The target was a lipocalin-like domain-containing protein from Flavobacteriaceae.

Target sequence: MKKTLILILTFSPLTLLGQHLKCCETEKEVESYLSGKWKIKNSDSKTVYHYWFENGKGNLEDFEPVENGEEVIVEDDHSFVEIVKYENGFKLKYTYLYGNWISELKYLNSKKLILITDGKETEYYKIEE

Starting minibinder sequence: SMVIPLEKFRALQRAVREELGVDLSDEELKDFIVAAKAVVTGADNGAEINIKPDTKAERVVYEAYQRYGVDKLRELYAIVR

This is the structural model for those sequences.
């Protein structure tokens, strides 16, 4: 009598790497992940970068939190952000007071953002809130 | 919105007076900060910087940019950031 041994090998797929390999297929997915507050990784800067979208129209405001003392509030112009899809990814077109620039979206997930601007890579991490 | 400690706001106001030779009121200094931030932002991102000054503060930023380049504006803006 032959015993058929069914060996079930369960591999834990490296699906967590999917956060690094498969960012976004659509502009709406980019909007969803990009929305929120970010800081530059490994920087002593306290600047916070806040993205939000209203009816597909993107905005970027940067600020530095103030903790103590009397304060002056300055209403500044923020940048507008357009997500541009191309064959193998996305670009972010920023329109600001004196012109525009373009960054390449190299990486995006729920906690990490990498942009290439003027040939320079910048990594951000998402702030919980 | 930018939230700036009053002492840094006053320090910038004094620096503009001392280094650029112009007395800016509080409201004019707010306009200066917005314009200076925009110039620094453009420079930091490799963008073209097309200043078309309209207000007194914008003219002060434009003239400082023309005379001293972005480095002066970056130095002044750093006082409040």
């Amino acid at each position: 009598m032959k015993k058929t041994l069914i060996l079930i090998l369960t591999f834990s797929p490296l699906t967590l790497l999917g956060q690094h390999l498969k960012c976004c297929e659509t502009e709406k997915e980019v909007e969803s992940y990009l929305s929120g507050k970010w800081k530059i990784k490994n920087s002593d800067s306290k600047t916070v970068y806040h993205y939000w979208f209203e009816n597909g129209k993107g905005n970027l405001e940067d600020f530095e939190p103030v903790e103590n003392g009397e304060e002056v509030i300055v209403e500044d112009d923020h940048s507008f952000v357009e997500i541009v899809k191309y064959e193998n990814g996305f670009k972010l077109k920023y329109t600001y007071l004196y012109g525009n620039w373009i960054s390449e979206l190299k990486y995006l997930n729920s906690k990490k953002l990498i942009l290439i601007t003027d040939g320079k890579e910048t990594e951000y991490y998402k702030i919980e809130e | 919105s930018m939230v700036i400690p009053l002492e840094k706001f006053r320090a910038l106001q004094r620096a503009v007076r001392e280094e650029l030779g112009v007395d800016l009121s509080d409201e004019e200094l707010k306009d200066f900060i917005v314009a200076a931030k925009a110039v620094v932002t453009g420079a930091d991102n490799g963008a073209e910087i097309n200043i078309k000054p309209d207000t007194k503060a914008e003219r002060v930023v434009y003239e400082a940019y023309q005379r001293y380049g972005v480095d002066k504006l970056r130095e002044l803006y750093a006082i409040v950031r």

Every structure and outcome here was predicted by computer, and none was checked by experiment.

## Trial 1: V39K

We begin with V39K, which was predicted to leave the binder associating about as readily as the starting design. In the binder's second helix, V39 had rested against target Y98, whereas lysine found no steady partner. Contacts shifted elsewhere too, including a new salt bridge from binder K8 to target E64, so gains may have offset losses. The starting design stayed.

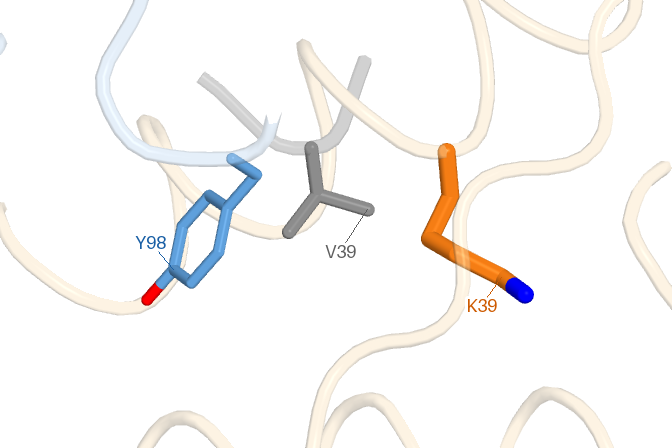
V39K beside target Y98, with the old side chain in gray, the new one in orange and the target in blue. Dashes in these pictures mark polar contacts in a single prediction; the discussion ignores those that don't recur across predictions.

## Trial 2: L6F and V39E

With L6F and V39E together, predicted binding was impaired. Binder L6, in the first helix, had met target E70 and shared a backbone hydrogen bond with it, while binder V39 had touched target Y98. The variant could not be placed reliably on the target. Either the bulkier ring or the new negative charge might have been responsible, and both were dropped.

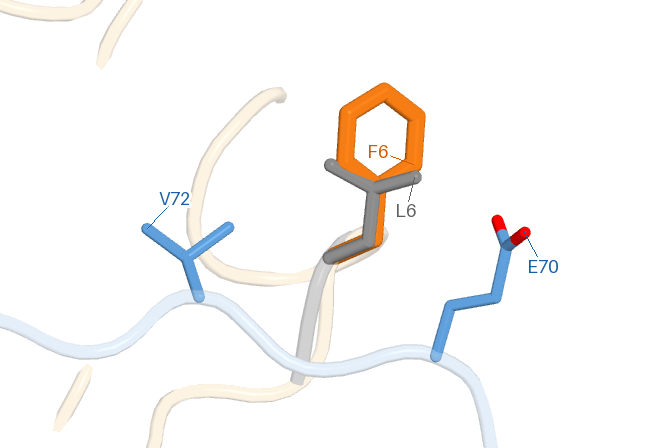
L6F near target E70 and V72, with the variant laid onto the earlier design's pose.

## Trial 3: N45F

N45F left the binder holding the target far less tightly in the prediction. Binder N45, in the second helix, had nestled against target W101 and T117, and with phenylalanine no trustworthy binding arrangement emerged. An aromatic ring beside a tryptophan can look attractive, but this spot probably suited a compact, polar side chain. Asparagine stayed.

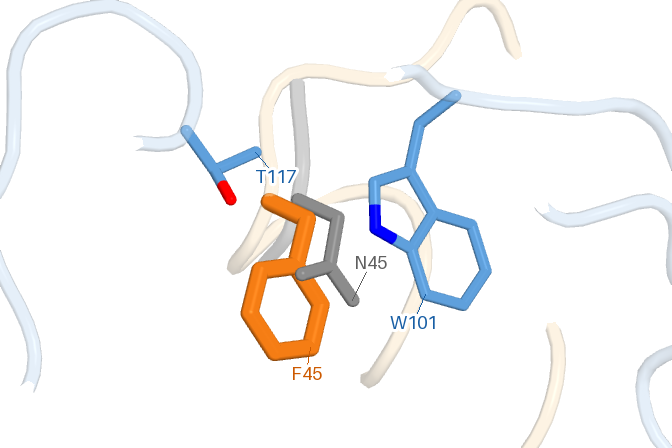
N45F with target W101 and T117.

## Trial 4: A35H

When A35H was introduced, computed binding improved greatly. In the binder's second helix, A35 had only grazed target Y98, whereas histidine reached target L97. Binder T41 also gained contact with target Y96, although binder N50 lost its backbone hydrogen bond with target Y98. The ring plausibly covered nonpolar surface that alanine was too short to reach. This became the best design so far.

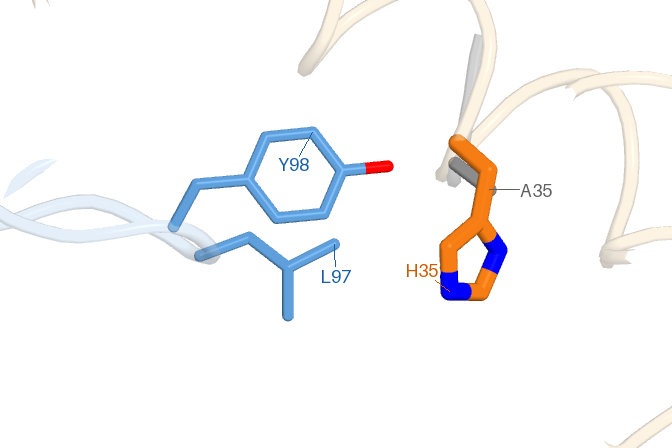
A35H beside target L97 and Y98.

## Trial 5: V34I

The V34I variant was expected to bind far more weakly than the best design so far. In the second helix, binder V34 had skimmed target residues V74 through D77. Isoleucine pressed more closely against target V74 and D76, but other contacts disappeared, including the salt bridge from binder R81 to target D62. Even one extra carbon may have nudged the helix out of position. The change was discarded.

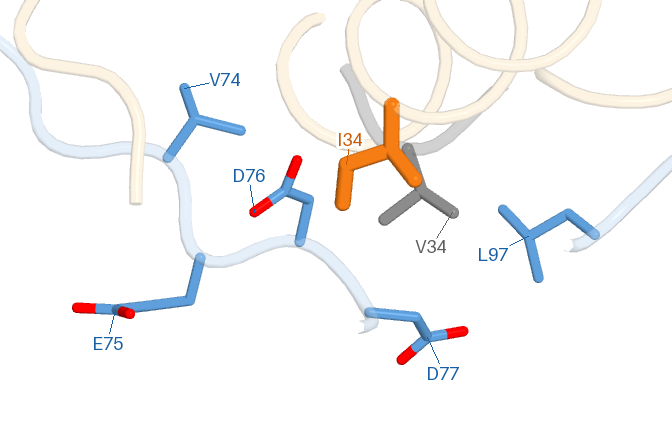
V34I among target V74, E75, D76, D77 and L97.

## Trial 6: P53L

The P53L variant was predicted to associate about as readily as the best design so far. Position 53 lay in a binder loop, where neither proline nor leucine kept hold of the target. That fits a position with little direct part in binding, and the change was not adopted in this trial.

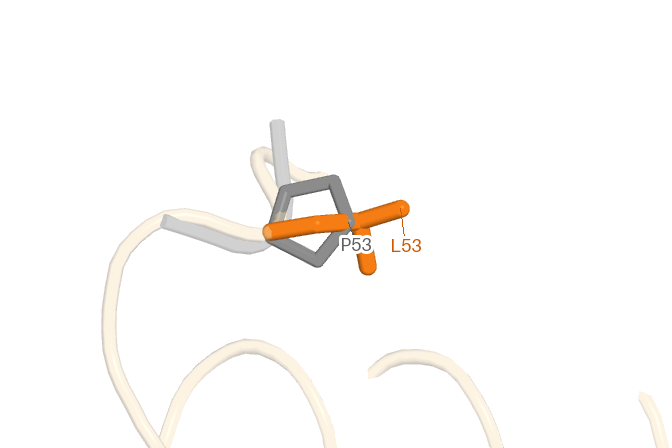
P53L, with no target residue close enough to be drawn.

## Trial 7: A47I and R81Y

With A47I and R81Y, both in binder loops, modelled binding was severely impaired. Isoleucine kept alanine's contacts with target Y96 and W101 and added N100. Tyrosine gave up arginine's salt bridge to target D62 and only brushed target E64. New hydrogen bonds formed elsewhere, but binder H35 left target L97, and binder E48 lost its backbone bond to target Y96. Lost charge pairing or a displaced loop could explain the result. Neither change was kept.

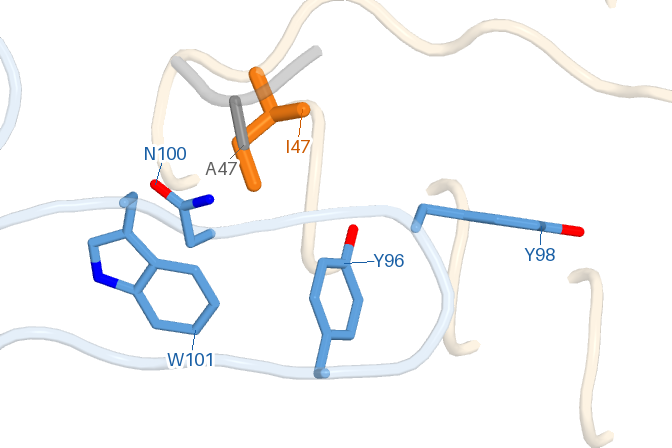
A47I among target Y96, Y98, N100 and W101.

## Trial 8: A38W and A47H

Together, A38W and A47H left the binder with a far looser predicted grip. Binder A38, in the second helix, had fitted against target L97 and Y98, and binder A47 against target Y96 and W101. With two rings in place of two methyl groups, the variant had no dependable placement. Crowding seems likely, though we cannot assign it to either change alone. Both alanines stayed.

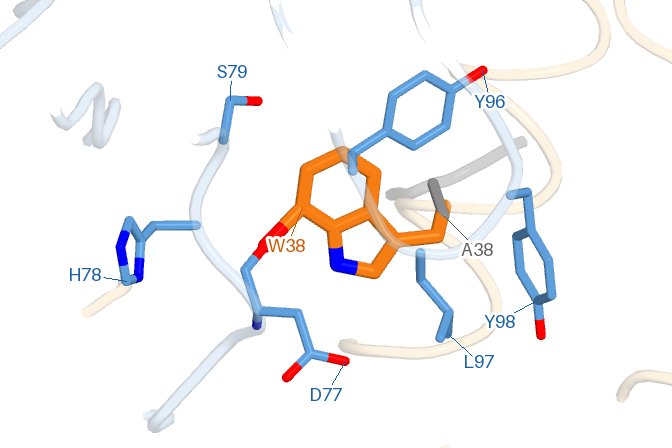
A38W surrounded by target D77, H78, S79, Y96, L97 and Y98.

## Trial 9: N45H and E48Y

When N45H and E48Y were introduced, computed binding declined sharply. Histidine still lay against target W101 and T117. In the binder's loop, tyrosine preserved the hydrogen bond to target Y96, which came from the backbone and so did not require glutamate. Elsewhere, binder R81 lost its salt bridge to target D62. The local contacts did not explain so large a decline, and the pair was set aside.

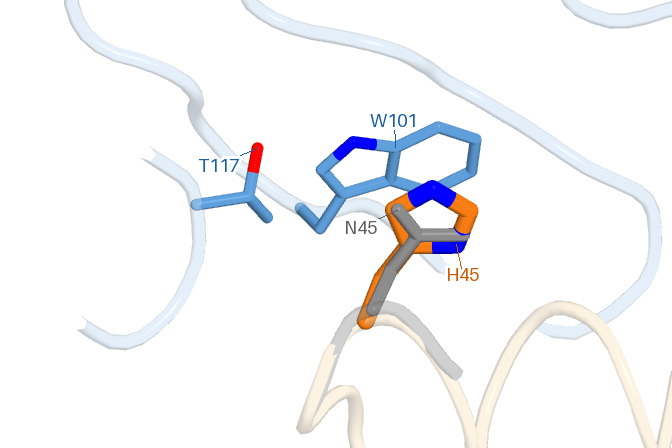
N45H with target W101 and T117.

## Trial 10: M2V

The M2V variant was expected to show weaker binding than the best design so far. Position 2 sat in the binder's opening strand, paired through its backbone with target V74. Valine preserved that hydrogen bond and the contact with target D76, but lost methionine's close fit against target V74. Valine generally suits strands, yet here it probably lacked the reach. Methionine stayed.

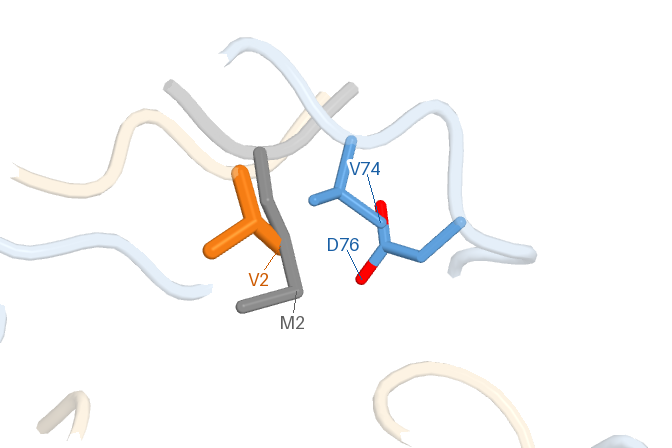
M2V beside target V74 and D76.

## Trial 11: N45L

The N45L variant was predicted to associate far less readily than the best design so far. Where asparagine had sat against target W101 and T117, leucine yielded no credible complex to inspect. The two side chains are fairly similar in size and shape, which suggests that the polar amide mattered. The change was not carried forward.

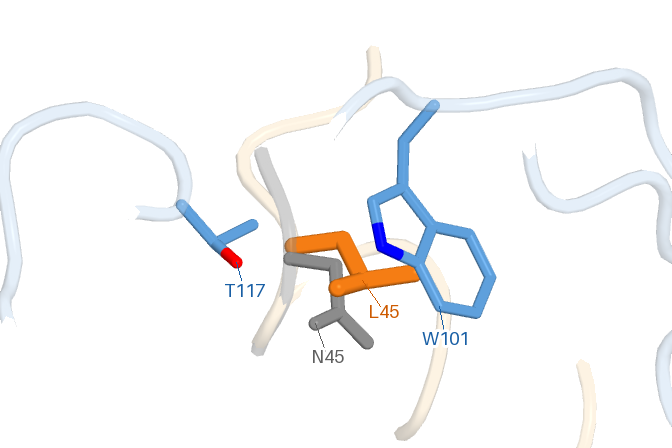
N45L near target W101 and T117, with the variant laid onto the earlier design's pose.

## Trial 12: P5N and P53L

With P5N and P53L, predicted binding was improved. In the binder's strand, P5 had leaned on target V66, whereas asparagine formed a hydrogen bond to the backbone of target N68. Binder L53 had no lasting target contact. Elsewhere, binder H35 gained a hydrogen bond to target Y98, and binder R81 settled against target T47 and E64.

Since P53L alone had made little difference, P5N was the likelier cause, perhaps because its amide could make a bond that proline could not. Both changes entered the best design so far.

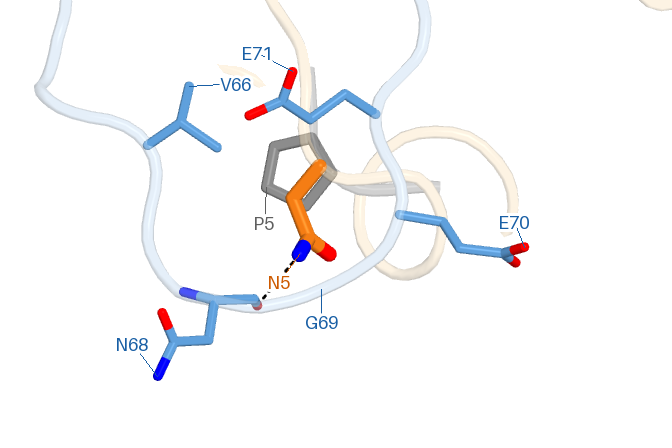
P5N near target V66, N68, G69, E70 and E71.

## Trial 13: L6M

L6M left the modelled binder holding on about as tightly as before. In the first helix, methionine reproduced leucine's backbone hydrogen bond with target E70 and its contacts with target E70 and V72. Either of these medium-sized nonpolar side chains apparently served, and leucine was retained.

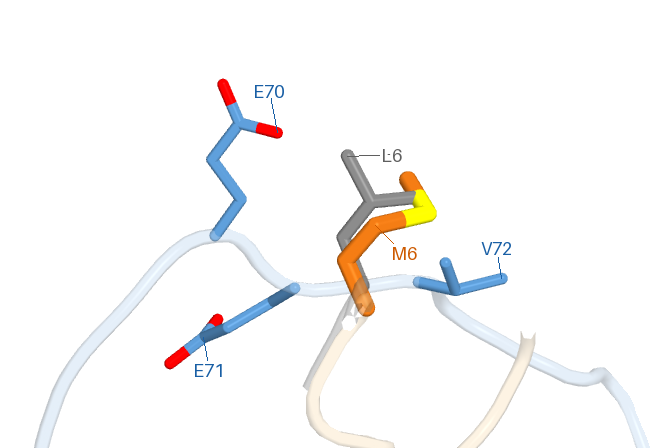
L6M beside target E70, E71 and V72.

## Trial 14: E7S

When E7S was introduced, computed binding held steady. Neither glutamate nor serine at this position in the binder's first helix engaged the target consistently. Removing a negative charge might seem useful against such an acidic stretch of target, but this one presumably lay too far away to matter. Glutamate stayed.

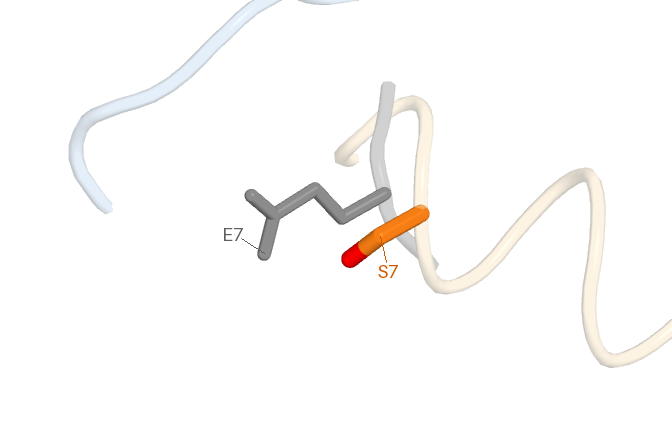
E7S, with no target residue near enough to be drawn.

## Trial 15: I49V

The I49V variant was expected to bind on par with the best design so far. In the binder's loop, valine touched target Y98 as isoleucine had, although binder R81 drew back from target T47. The shorter side chain seemed to offer the tyrosine enough nonpolar surface, but it brought no advantage and was not kept.

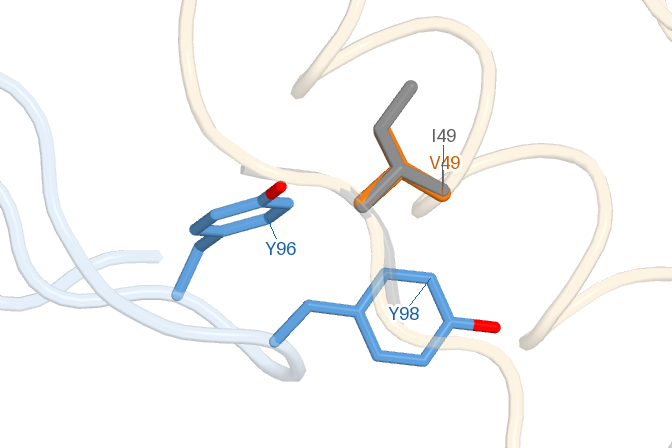
I49V with target Y96 and Y98.

## Trial 16: F9Y

The F9Y variant was predicted to associate about as readily as the best design so far. From the binder's first helix, either ring rested on target V72. The added hydroxyl found no new target partner, so the ring itself probably did the work. Phenylalanine remained.

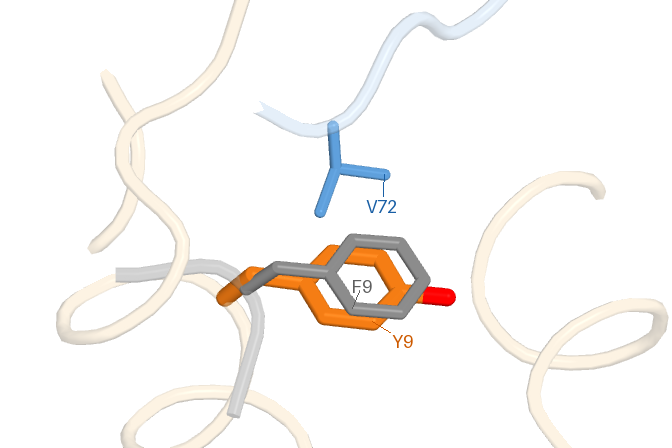
F9Y beside target V72.

## Trial 17: A38F and I49V

With A38F and I49V, modelled binding was heavily impaired. Phenylalanine kept alanine's contacts with target L97 and Y98 and added D77 and Y96, while binder V49 still met target Y98. Because I49V alone had been neutral, the evidence pointed to A38F. Touching more residues need not mean fitting better, and the ring probably crowded a place where the helix approached the target closely. Both changes were dropped.

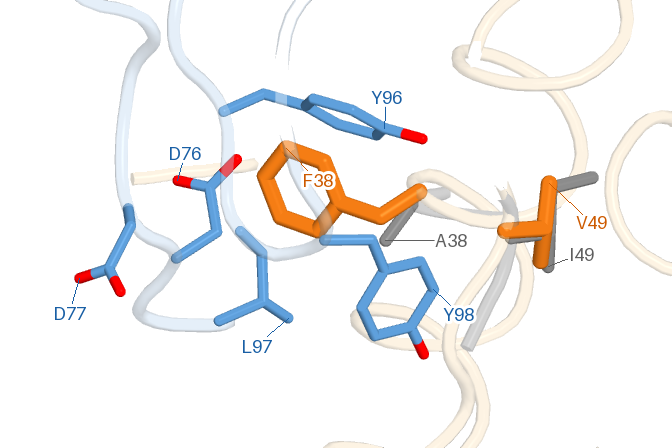
A38F and I49V with target D76, D77, Y96, L97 and Y98.

## Trial 18: K52P

K52P left the binder gripping the target more tightly in the prediction. In the binder's loop, lysine had made no steady target contact, and proline only grazed target Y98. Binder H35, however, now nestled against that tyrosine as well as hydrogen bonding to it. Proline restricts backbone motion and may have steadied the loop, since its own contact explained little. This became the best design so far.

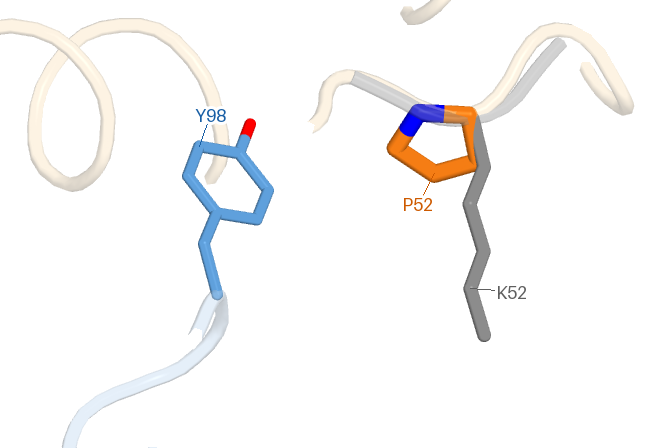
K52P near target Y98.

## Trial 19: N45L

When N45L was introduced into this newer design, predicted binding declined steeply. Leucine still touched target W101 and T117, but could not make the hydrogen bond that asparagine now formed with W101. Binder A47 also lost contact with that tryptophan. This supported the inference that the position needed a precisely placed polar group, and asparagine stayed.

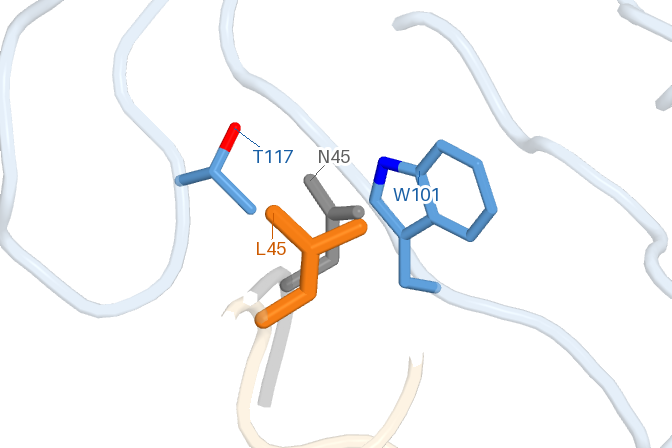
N45L beside target W101 and T117.

## The resulting design

The best design overall came from trial 18. It carried A35H, P5N, P53L and K52P, and was predicted to bind far better than the starting design, with a confidently modelled interface.

Final sequence: SMVINLEKFRALQRAVREELGVDLSDEELKDFIVHAKAVVTGADNGAEINIPLDTKAERVVYEAYQRYGVDKLRELYAIVR

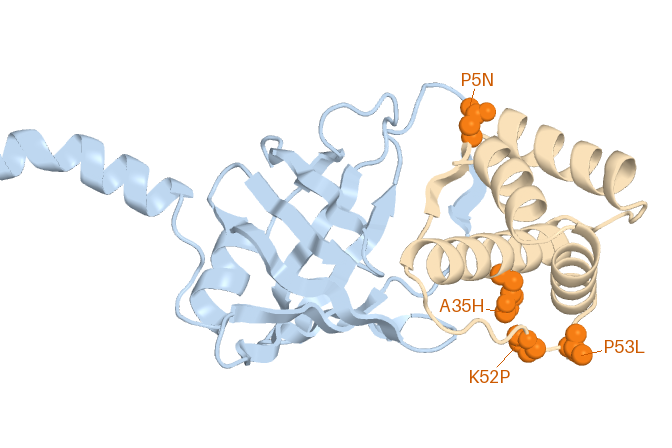
The whole final complex, with the target in pale blue, the binder in pale orange and the side chains that differ from the start as orange spheres.

So what did this target want from a binder? The predictions favored an opening segment in which binder M2, I4 and L6 paired through their backbones with target V74, V72 and E70. They preferred a long nonpolar side chain at binder position 2 and, probably, a hydrogen-bonding one at 5. Leucine or methionine served at 6, and phenylalanine or tyrosine at 9.

Around target Y96, L97, Y98 and W101, they favored histidine at binder position 35, alanine at 38 and asparagine at 45, with proline at 52 in the nearby loop. The favored design also kept a small alanine at 47 and positive charges at binder K37 and R81, both paired with target D62 and the lysine also with target D76, although no trial isolated those positions. Binder positions 7, 39, 49 and 53 each tolerated the substitution tried alone.

Above all, the predictions argued against adding bulk at binder positions 34 and 38 or replacing the asparagine at 45. A larger side chain helped at 35, where there appeared to be room, while these nearby positions did better with the compact residues they already had.